The antibody Fv we are looking at covers a mostly helical surface of a DUF4240 domain-containing protein from Bacteroidota. Small nonpolar side chains lie there among glutamines, histidines and charged residues.

Target sequence: MDKKEFWQIIEAAKTAAHGDQQRQEAALIRHLAQLEPEQIVGFECRLREYLLEADHFHIMAAQKIIDGYVSDDPYLYFRCWLIGQGETVFTNALQNADSLASVMDEGYQNFEELLYVATKAFEQRTGKTEEDDTFPRNVASTQGLDYDLGSETKGEDWTESQLPKLLPKLWKKFGVA

Starting Fv: VH: QVQLQQSDAELVKPGASVKISCKASGYTLTNVNIHWVKQKPEQGLEWIGYINLNSGKTKYNEKFKGKATLTADKSSSTAYMQLNSLTSEDSAVYFCKMVFEAYWGQGTTLTVSS VL: DIVMTQSQKFMSTSLGNRVSVTCKASQNVNNALAWFQQKPGQSPKTLIYSASVRESGVPDRFTGSGSGTDFTLTINNVQSEDLAEYFCQQDLNLRLTFGGGTKLEIK

In silico complex, binder last:
Amino acid sequence: MDKKEFWQIIEAAKTAAHGDQQRQEAALIRHLAQLEPEQIVGFECRLREYLLEADHFHIMAAQKIIDGYVSDDPYLYFRCWLIGQGETVFTNALQNADSLASVMDEGYQNFEELLYVATKAFEQRTGKTEEDDTFPRNVASTQGLDYDLGSETKGEDWTESQLPKLLPKLWKKFGVA
Amino acid sequence: QVQLQQSDAELVKPGASVKISCKASGYTLTNVNIHWVKQKPEQGLEWIGYINLNSGKTKYNEKFKGKATLTADKSSSTAYMQLNSLTSEDSAVYFCKMVFEAYWGQGTTLTVSS
Amino acid sequence: DIVMTQSQKFMSTSLGNRVSVTCKASQNVNNALAWFQQKPGQSPKTLIYSASVRESGVPDRFTGSGSGTDFTLTINNVQSEDLAEYFCQQDLNLRLTFGGGTKLEIK
Repeated sequence: MDKKEFWQIIEAAKTAAHGDQQRQEAALIRHLAQLEPEQIVGFECRLREYLLEADHFHIMAAQKIIDGYVSDDPYLYFRCWLIGQGETVFTNALQNADSLASVMDEGYQNFEELLYVATKAFEQRTGKTEEDDTFPRNVASTQGLDYDLGSETKGEDWTESQLPKLLPKLWKKFGVA
Repeated sequence: QVQLQQSDAELVKPGASVKISCKASGYTLTNVNIHWVKQKPEQGLEWIGYINLNSGKTKYNEKFKGKATLTADKSSSTAYMQLNSLTSEDSAVYFCKMVFEAYWGQGTTLTVSS
Repeated sequence: DIVMTQSQKFMSTSLGNRVSVTCKASQNVNNALAWFQQKPGQSPKTLIYSASVRESGVPDRFTGSGSGTDFTLTINNVQSEDLAEYFCQQDLNLRLTFGGGTKLEIK
């Protein structure tokens, strides 16, 4: 799926949601289920590419400041949330994670459901009830797009004492002295 | 805002053809399906088919194959439904709709009268 | 084709009451079900999609429930403006089929 279409889908669902994540999930599934099965798979592949792209030490640092804690699953769900905010928020955060200070009012952002929308839409579109080789997750895995294992986090690692200087706007807003 | 604007009511003779339009505006997605639905007061709602505004791909209810032909003009974001060999059974209100955004057109009343 | 059955064609109720409109699918449609309202002389208006998700701007007295083959639209605290016909629709595999409708009278 090309990048423009991916973001159009994300942003249309965000607009329809009016700030409600359950509505955003439902809007994504409703739209993806209108697509051809191959396009639903293409959405999953693009999503995984963006999840891998967002795996960067400065994004991890942002979550550490915002939530006070970072671990594997919450970090994945935070990146799902970041993608769910749309192309501008996502791109700005990847260029400078401190940009999140201007768009976030509270911590513990989690959009785990984004991981499942393509599979649910594929089930609705095809009538299939059990995963096989044609399902989005299975096709993405055969293309080597695996957000759970094996990729190195990009960028320079950090220590907790460095955070106030690395991300000063986020630290001012969310940091705990 | 998404809007689906349909063409005006039609009064036609048996055996003629008619072409009903549905212009979509205010939507941001390129890969959009326009569904067509027939409504008669005593027979409820019947799905005719859909057309994708981007690809032109169609899917039809078997009951309407040969009766309805769906086309689209991508540059104007307009879907068309042609109904052929009209009879009194084709007299109905015809709606276009999107599933995403959940919008219905205002309906087009077709009256087939001798 | 998947047949959608609304067993009650007519229902009558009083203001403030709770009513339930039912819809049965001839086979499993998962959550691919919508409810819509049509007032006389108007286009349909979607109330609920994905079986239970309320469309934006729809009052919270409208709720959808069920999955698979058995679905219910519940209208709590019925108001005079709820006089309408209510339809279910499934869209599994992008083949739409509709229930026969339930006309709600308020008295």

The structures and the direction of each binding change are computational predictions, and none is confirmed by measurement. Numbering runs sequentially along each chain rather than by an antibody scheme. Binder residues carry VH or VL, and unlabelled residues belong to the target.

VH reaches the helical residues Q8, I9 and A12 and the stretch from A27 to Q39. VL covers H18, R23, A26 and R30, along with a separate patch at Q124 and R125. We compare each design with the baseline, the best sequence so far.

## Design 1: VH T28L

We begin in CDR-H1, where VH T28 only grazes Q8 and A12. Replacing it with leucine is expected to reduce affinity sharply. No reliable bound structure emerges, and such slight original contacts do not explain so large a loss. We keep the starting baseline.

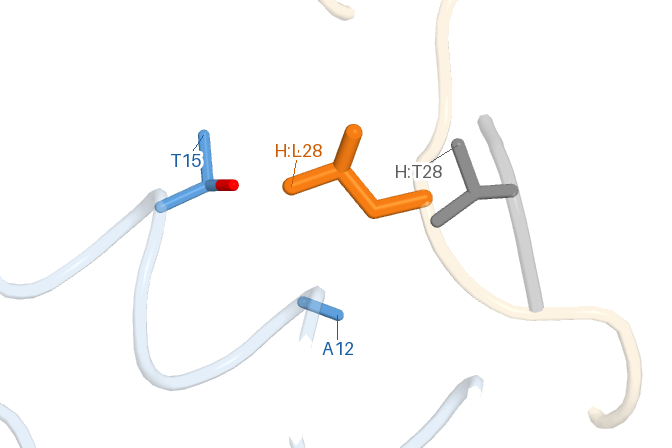
VH T28L near target A12 and T15, with the old side chain gray, the new one orange and target residues blue. Here and below, any dashes link polar atoms that lie close in one sampled model; the text counts only contacts that most of the models share.

## Design 2: VL Y49E

The framework residue VL Y49 rests against A26 and R30. With glutamate here, a large reduction in affinity is expected, and the binding geometry becomes uncertain. An acid beside an arginine may look attractive, but it probably cannot replace the broad packing face of a ring. The mutation is dropped.

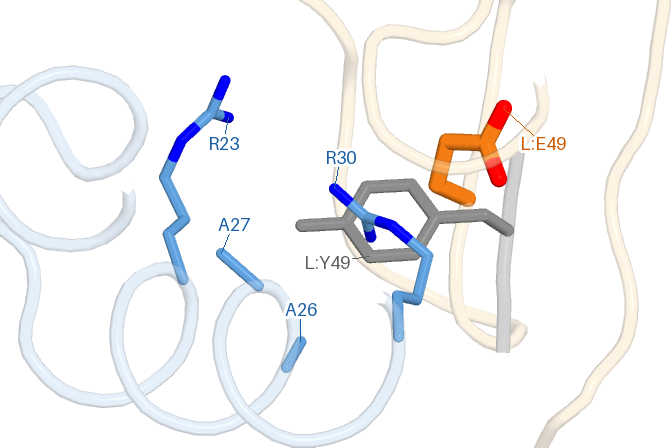
VL Y49E beside target R23, A26, A27 and R30.

## Design 3: VH N31R + VL L92Y

VH N31 lies against L35 and hydrogen-bonds to Q39, while VL L92 in CDR-L3 packs against Q124. The pair is expected to reduce affinity severely. Again we have no dependable complex to inspect. Arginine may be too long for a site that holds a short amide, though this design cannot separate the mutations. Neither is kept.

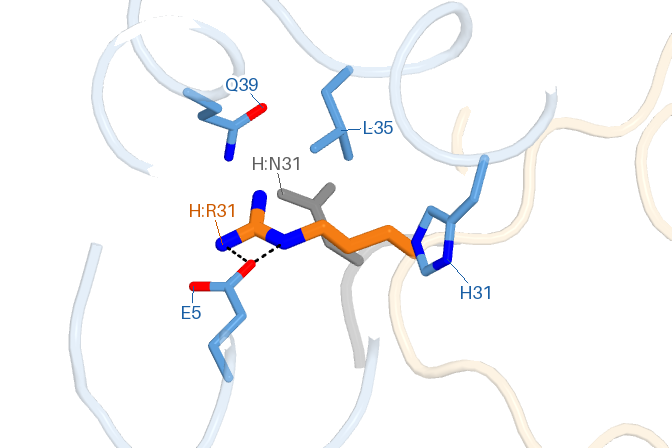
VH N31R with target E5, H31, L35 and Q39.

## Design 4: VL Y49F

Now we remove just the hydroxyl from VL Y49, the ring lying on A26 and R30. This is expected to enhance affinity, and VL Y49F enters the baseline. Phenylalanine keeps the same packing partners. The likely lesson is that an alanine methyl and the aliphatic stem of an arginine suit a nonpolar ring, while a hydroxyl may cost desolvation for little return.

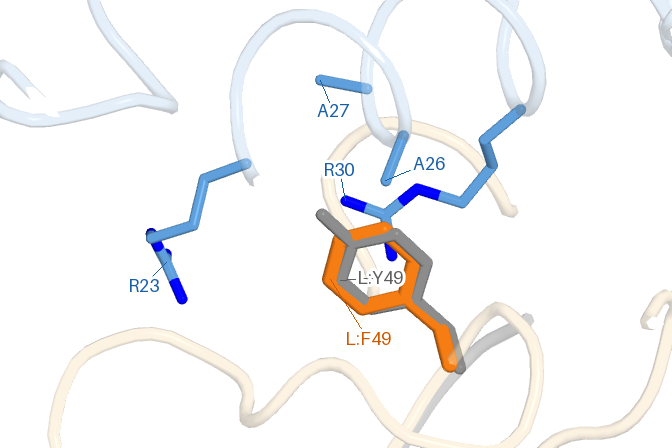
VL Y49F against target R23, A26, A27 and R30.

## Design 5: VH N31H + VL N93G

In this baseline, VH N31 hydrogen-bonds to E5 and Q39 and touches L35. VL N93 bonds to the backbones of Q124 and G127. We expect the combination to reduce affinity, so the baseline stands.

Histidine keeps E5 and L35 but loses Q39, and glycine keeps only the backbone bond to Q124. VH F100 gains packing on R30, but VH L29 leaves Q8, I9 and A12. The lost bonds and the displaced leucine could each contribute.

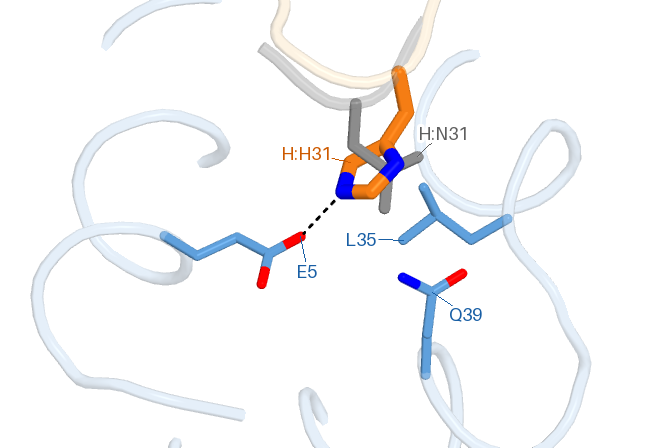
VH N31H among target E5, L35 and Q39.

## Design 6: VL S56T + VL L92Y

VL S56 in CDR-L2 now just brushes H18 and R23, and VL L92 sits on Q124. Affinity is expected to stay about the same, and we keep neither mutation.

Threonine packs on H18, tyrosine spans Q124 and G127, and VL N93 trades its bond to G127 for contact with R125. Added contact evidently need not bring a predicted gain. Since VL L92Y is tolerated here, VH N31R becomes the likelier cause of the loss in design 3.

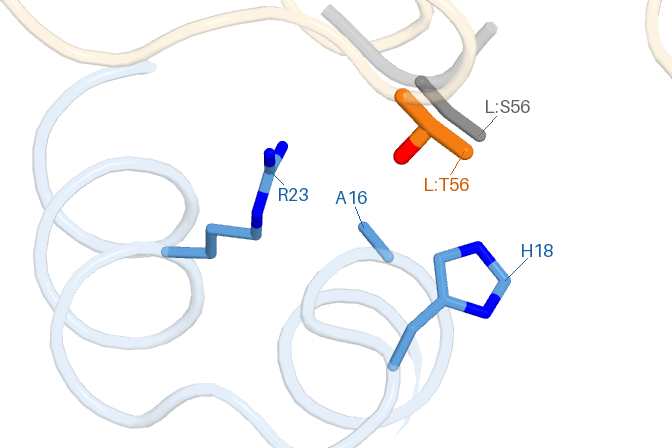
VL S56T near target A16, H18 and R23.

## Design 7: VH T28A + VH Y50W

Both original residues are marginal: VH T28 skims A12, and VH Y50 in CDR-H2 skims E36 and R125. Together, the mutations are expected to reduce affinity and are set aside.

The replacements make little contact themselves. However, VH L29 loses I9 and A12, and VH N31 loses L35, while VH F100 picks up R30. The cost may therefore be indirect, through a shift of CDR-H1 that either mutation could cause.

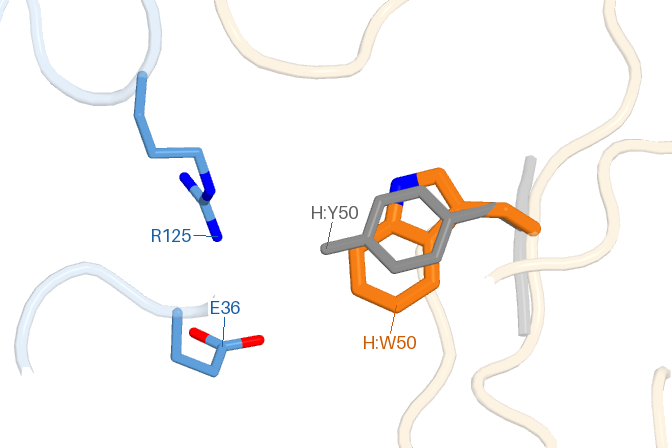
VH Y50W beside target E36 and R125.

## Design 8: VL R54D

This mutation reverses the charge of VL R54, whose backbone hydrogen-bonds to R23. Little change in affinity is expected, and the baseline holds. Aspartate makes the same bond, which probably explains the indifference, since a main-chain contact can survive a very different side chain.

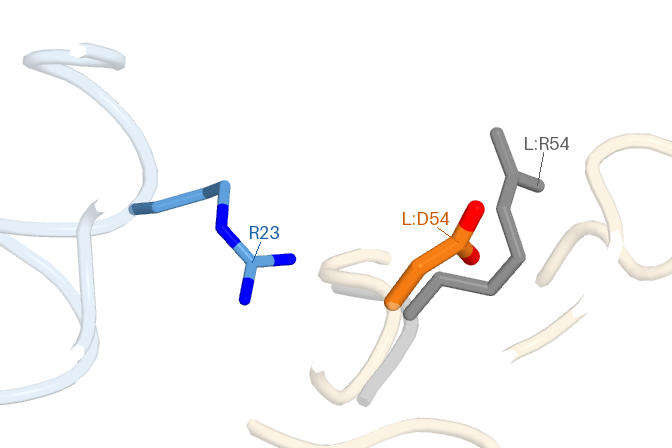
VL R54D next to target R23.

## Design 9: VH F100Q + VL L92R

In CDR-H3, VH F100 packs on A12, A27 and H31, and its backbone bonds to R30. VL L92 lies on Q124. The pair is expected to enhance affinity, and both mutations join the baseline.

Glutamine hydrogen-bonds to H31 and packs against H31 and Q34, while arginine stays on Q124. Elsewhere, VH T28 and VH T30 bond to Q8, VL F49 reaches R23, and VH K59 is no longer close to the similarly charged R125. The bonds from VH N31 to Q39 and VL D91 to Q124 disappear. An amide plausibly suits the polar H31 and Q34, but the credit belongs to the pair.

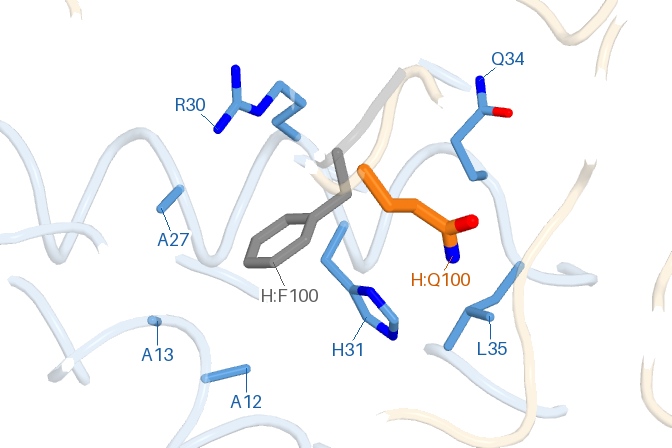
VH F100Q with nearby target residues including A12, A27, R30, H31 and Q34.

## Design 10: VH L29F + VH Q100F

VH L29 nestles among Q8, I9, A12 and H31, and VH Q100 engages H31 and Q34. Phenylalanine at both positions is expected to reduce affinity greatly, so we retain the baseline.

VH F29 misses I9, and VH F100 lies on R30 and H31 without the glutamine's bond to H31. Hydrogen bonds also vanish from VH T30 to Q8, VH N33 to Q34 and VH V99 to R30. Both rings touch H31, so crowding is plausible, as is simply undoing part of design 9.

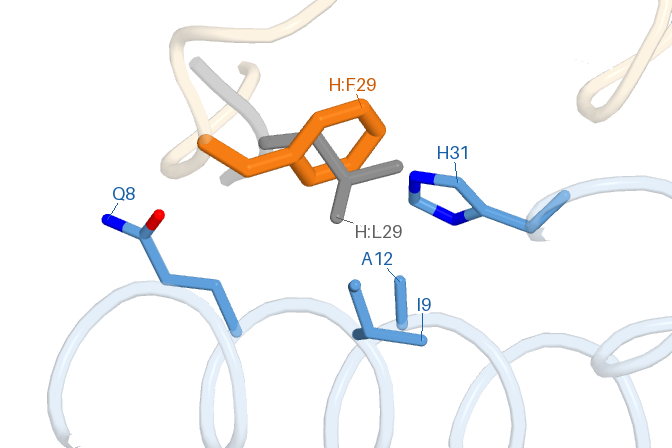
VH L29F among target Q8, I9, A12 and H31.

## Design 11: VH Q100N + VL L94E

Here we shorten VH Q100, the partner of H31 and Q34, and put a charge at VL L94, which packs on Q34 and R125. The expected affinity is essentially unchanged, and neither mutation is adopted.

Asparagine scarcely reaches R30 and H31. Glutamate keeps Q34 and forms a salt bridge with R125, while neighbouring CDR-L3 residues add backbone bonds. A gain on VL may offset a loss on VH, or both effects may be small.

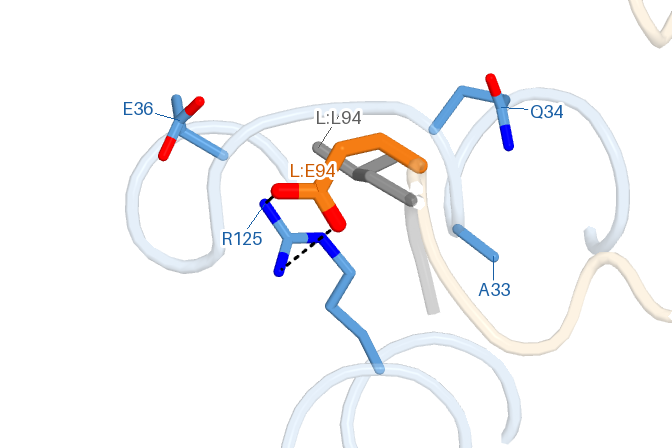
VL L94E with target A33, Q34, E36 and R125.

## Design 12: VH T28L + VH H35Y

VH T28 now bonds to Q8 through its backbone, and VH H35 hydrogen-bonds to Q34. Enhanced affinity is expected for this pair, which becomes part of the baseline.

Tyrosine keeps a bond to Q34 and adds packing against it, while leucine hardly meets Q8. VH N31 regains Q39, although VH L29 loses A12 and H31, and VH T30 loses Q8. Fuller coverage of Q34 is an appealing explanation, especially as VH T28L alone fared so poorly in design 1. But the background has changed, and tyrosine is never tested alone.

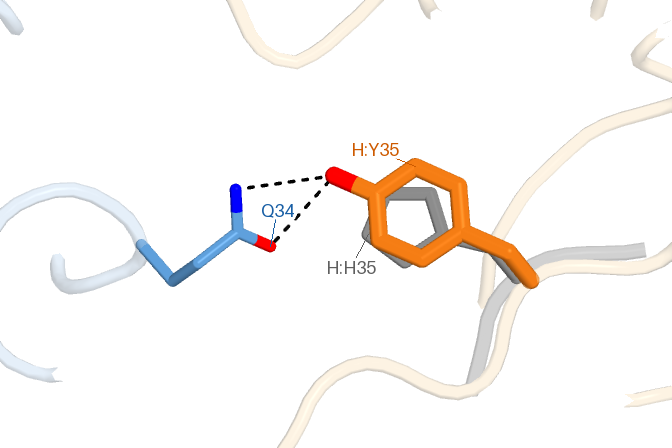
VH H35Y beside target Q34.

## Design 13: VL F49M

VL F49 by now spans R23, A26, A27 and R30. Methionine is expected to reduce affinity, and phenylalanine stays.

The flexible chain packs only on R30. VL V53 also loses A26, and VL E55 loses its salt bridge to R30, despite some added packing in CDR-H1. Hydrophobicity alone seems insufficient here: a flat ring probably both covers the helix and supports its neighbours.

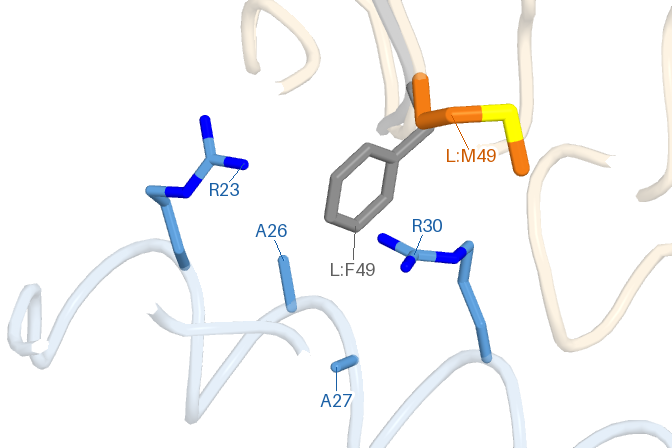
VL F49M against target R23, A26, A27 and R30.

## Design 14: VL S56Q + VL N93G

VL S56 rests on H18, and VL N93 no longer has a stable target partner. We expect no appreciable change in affinity, so the baseline remains.

Glutamine touches both H18 and R23, glycine makes no lasting contact, and VH N31 regains L35. Both mutated positions appear permissive in this background.

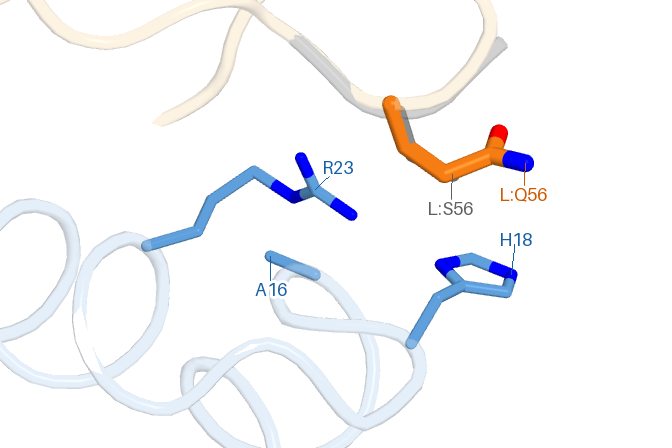
VL S56Q near target A16, H18 and R23.

## The resulting complex

The best sequence is design 12, carrying VH T28L + H35Y + F100Q and VL Y49F + L92R. It is expected to enhance affinity greatly over the starting Fv, and its interface is predicted with confidence.

Its sequence: VH: QVQLQQSDAELVKPGASVKISCKASGYLLTNVNIYWVKQKPEQGLEWIGYINLNSGKTKYNEKFKGKATLTADKSSSTAYMQLNSLTSEDSAVYFCKMVQEAYWGQGTTLTVSS VL: DIVMTQSQKFMSTSLGNRVSVTCKASQNVNNALAWFQQKPGQSPKTLIFSASVRESGVPDRFTGSGSGTDFTLTINNVQSEDLAEYFCQQDRNLRLTFGGGTKLEIK

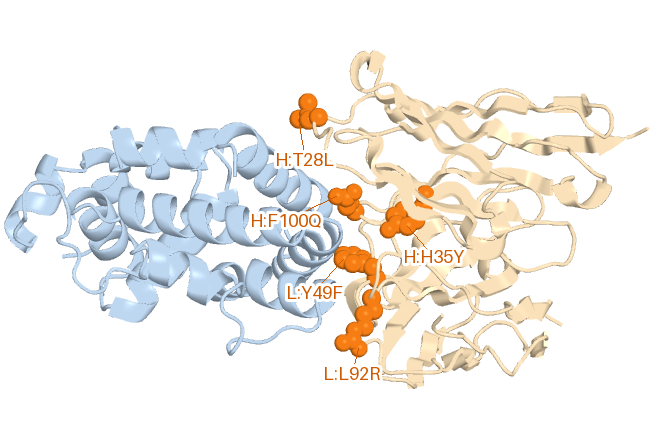
The whole final complex, with the target pale blue, the binder pale orange and side chains that differ from the start shown as orange spheres.

So what does this target want? The predictions favor a nonpolar aromatic ring at VL 49, lying along the helix from R23 to R30, with VL V53 packing beside it and VL E55 pairing with R30. Around H31 and Q34, they favor side chains that can both pack and hydrogen-bond, such as VH Q100 and VH Y35, although each arrives with a second mutation. The favored design also keeps VH L29 on Q8 and I9, short amides at VH 31 for E5 and Q39 and at VH 33 for Q34, VH K57 opposite E36, and VL L94 on R125.

The predictions argue against glutamate or methionine at VL 49 and, less directly, against bulkier residues at VH 31 or rings at both VH 29 and VH 100. VH T28L calls for caution outside its final context. Reversing the charge at VL 54 or adding contacts at VL 56 shows no predicted benefit.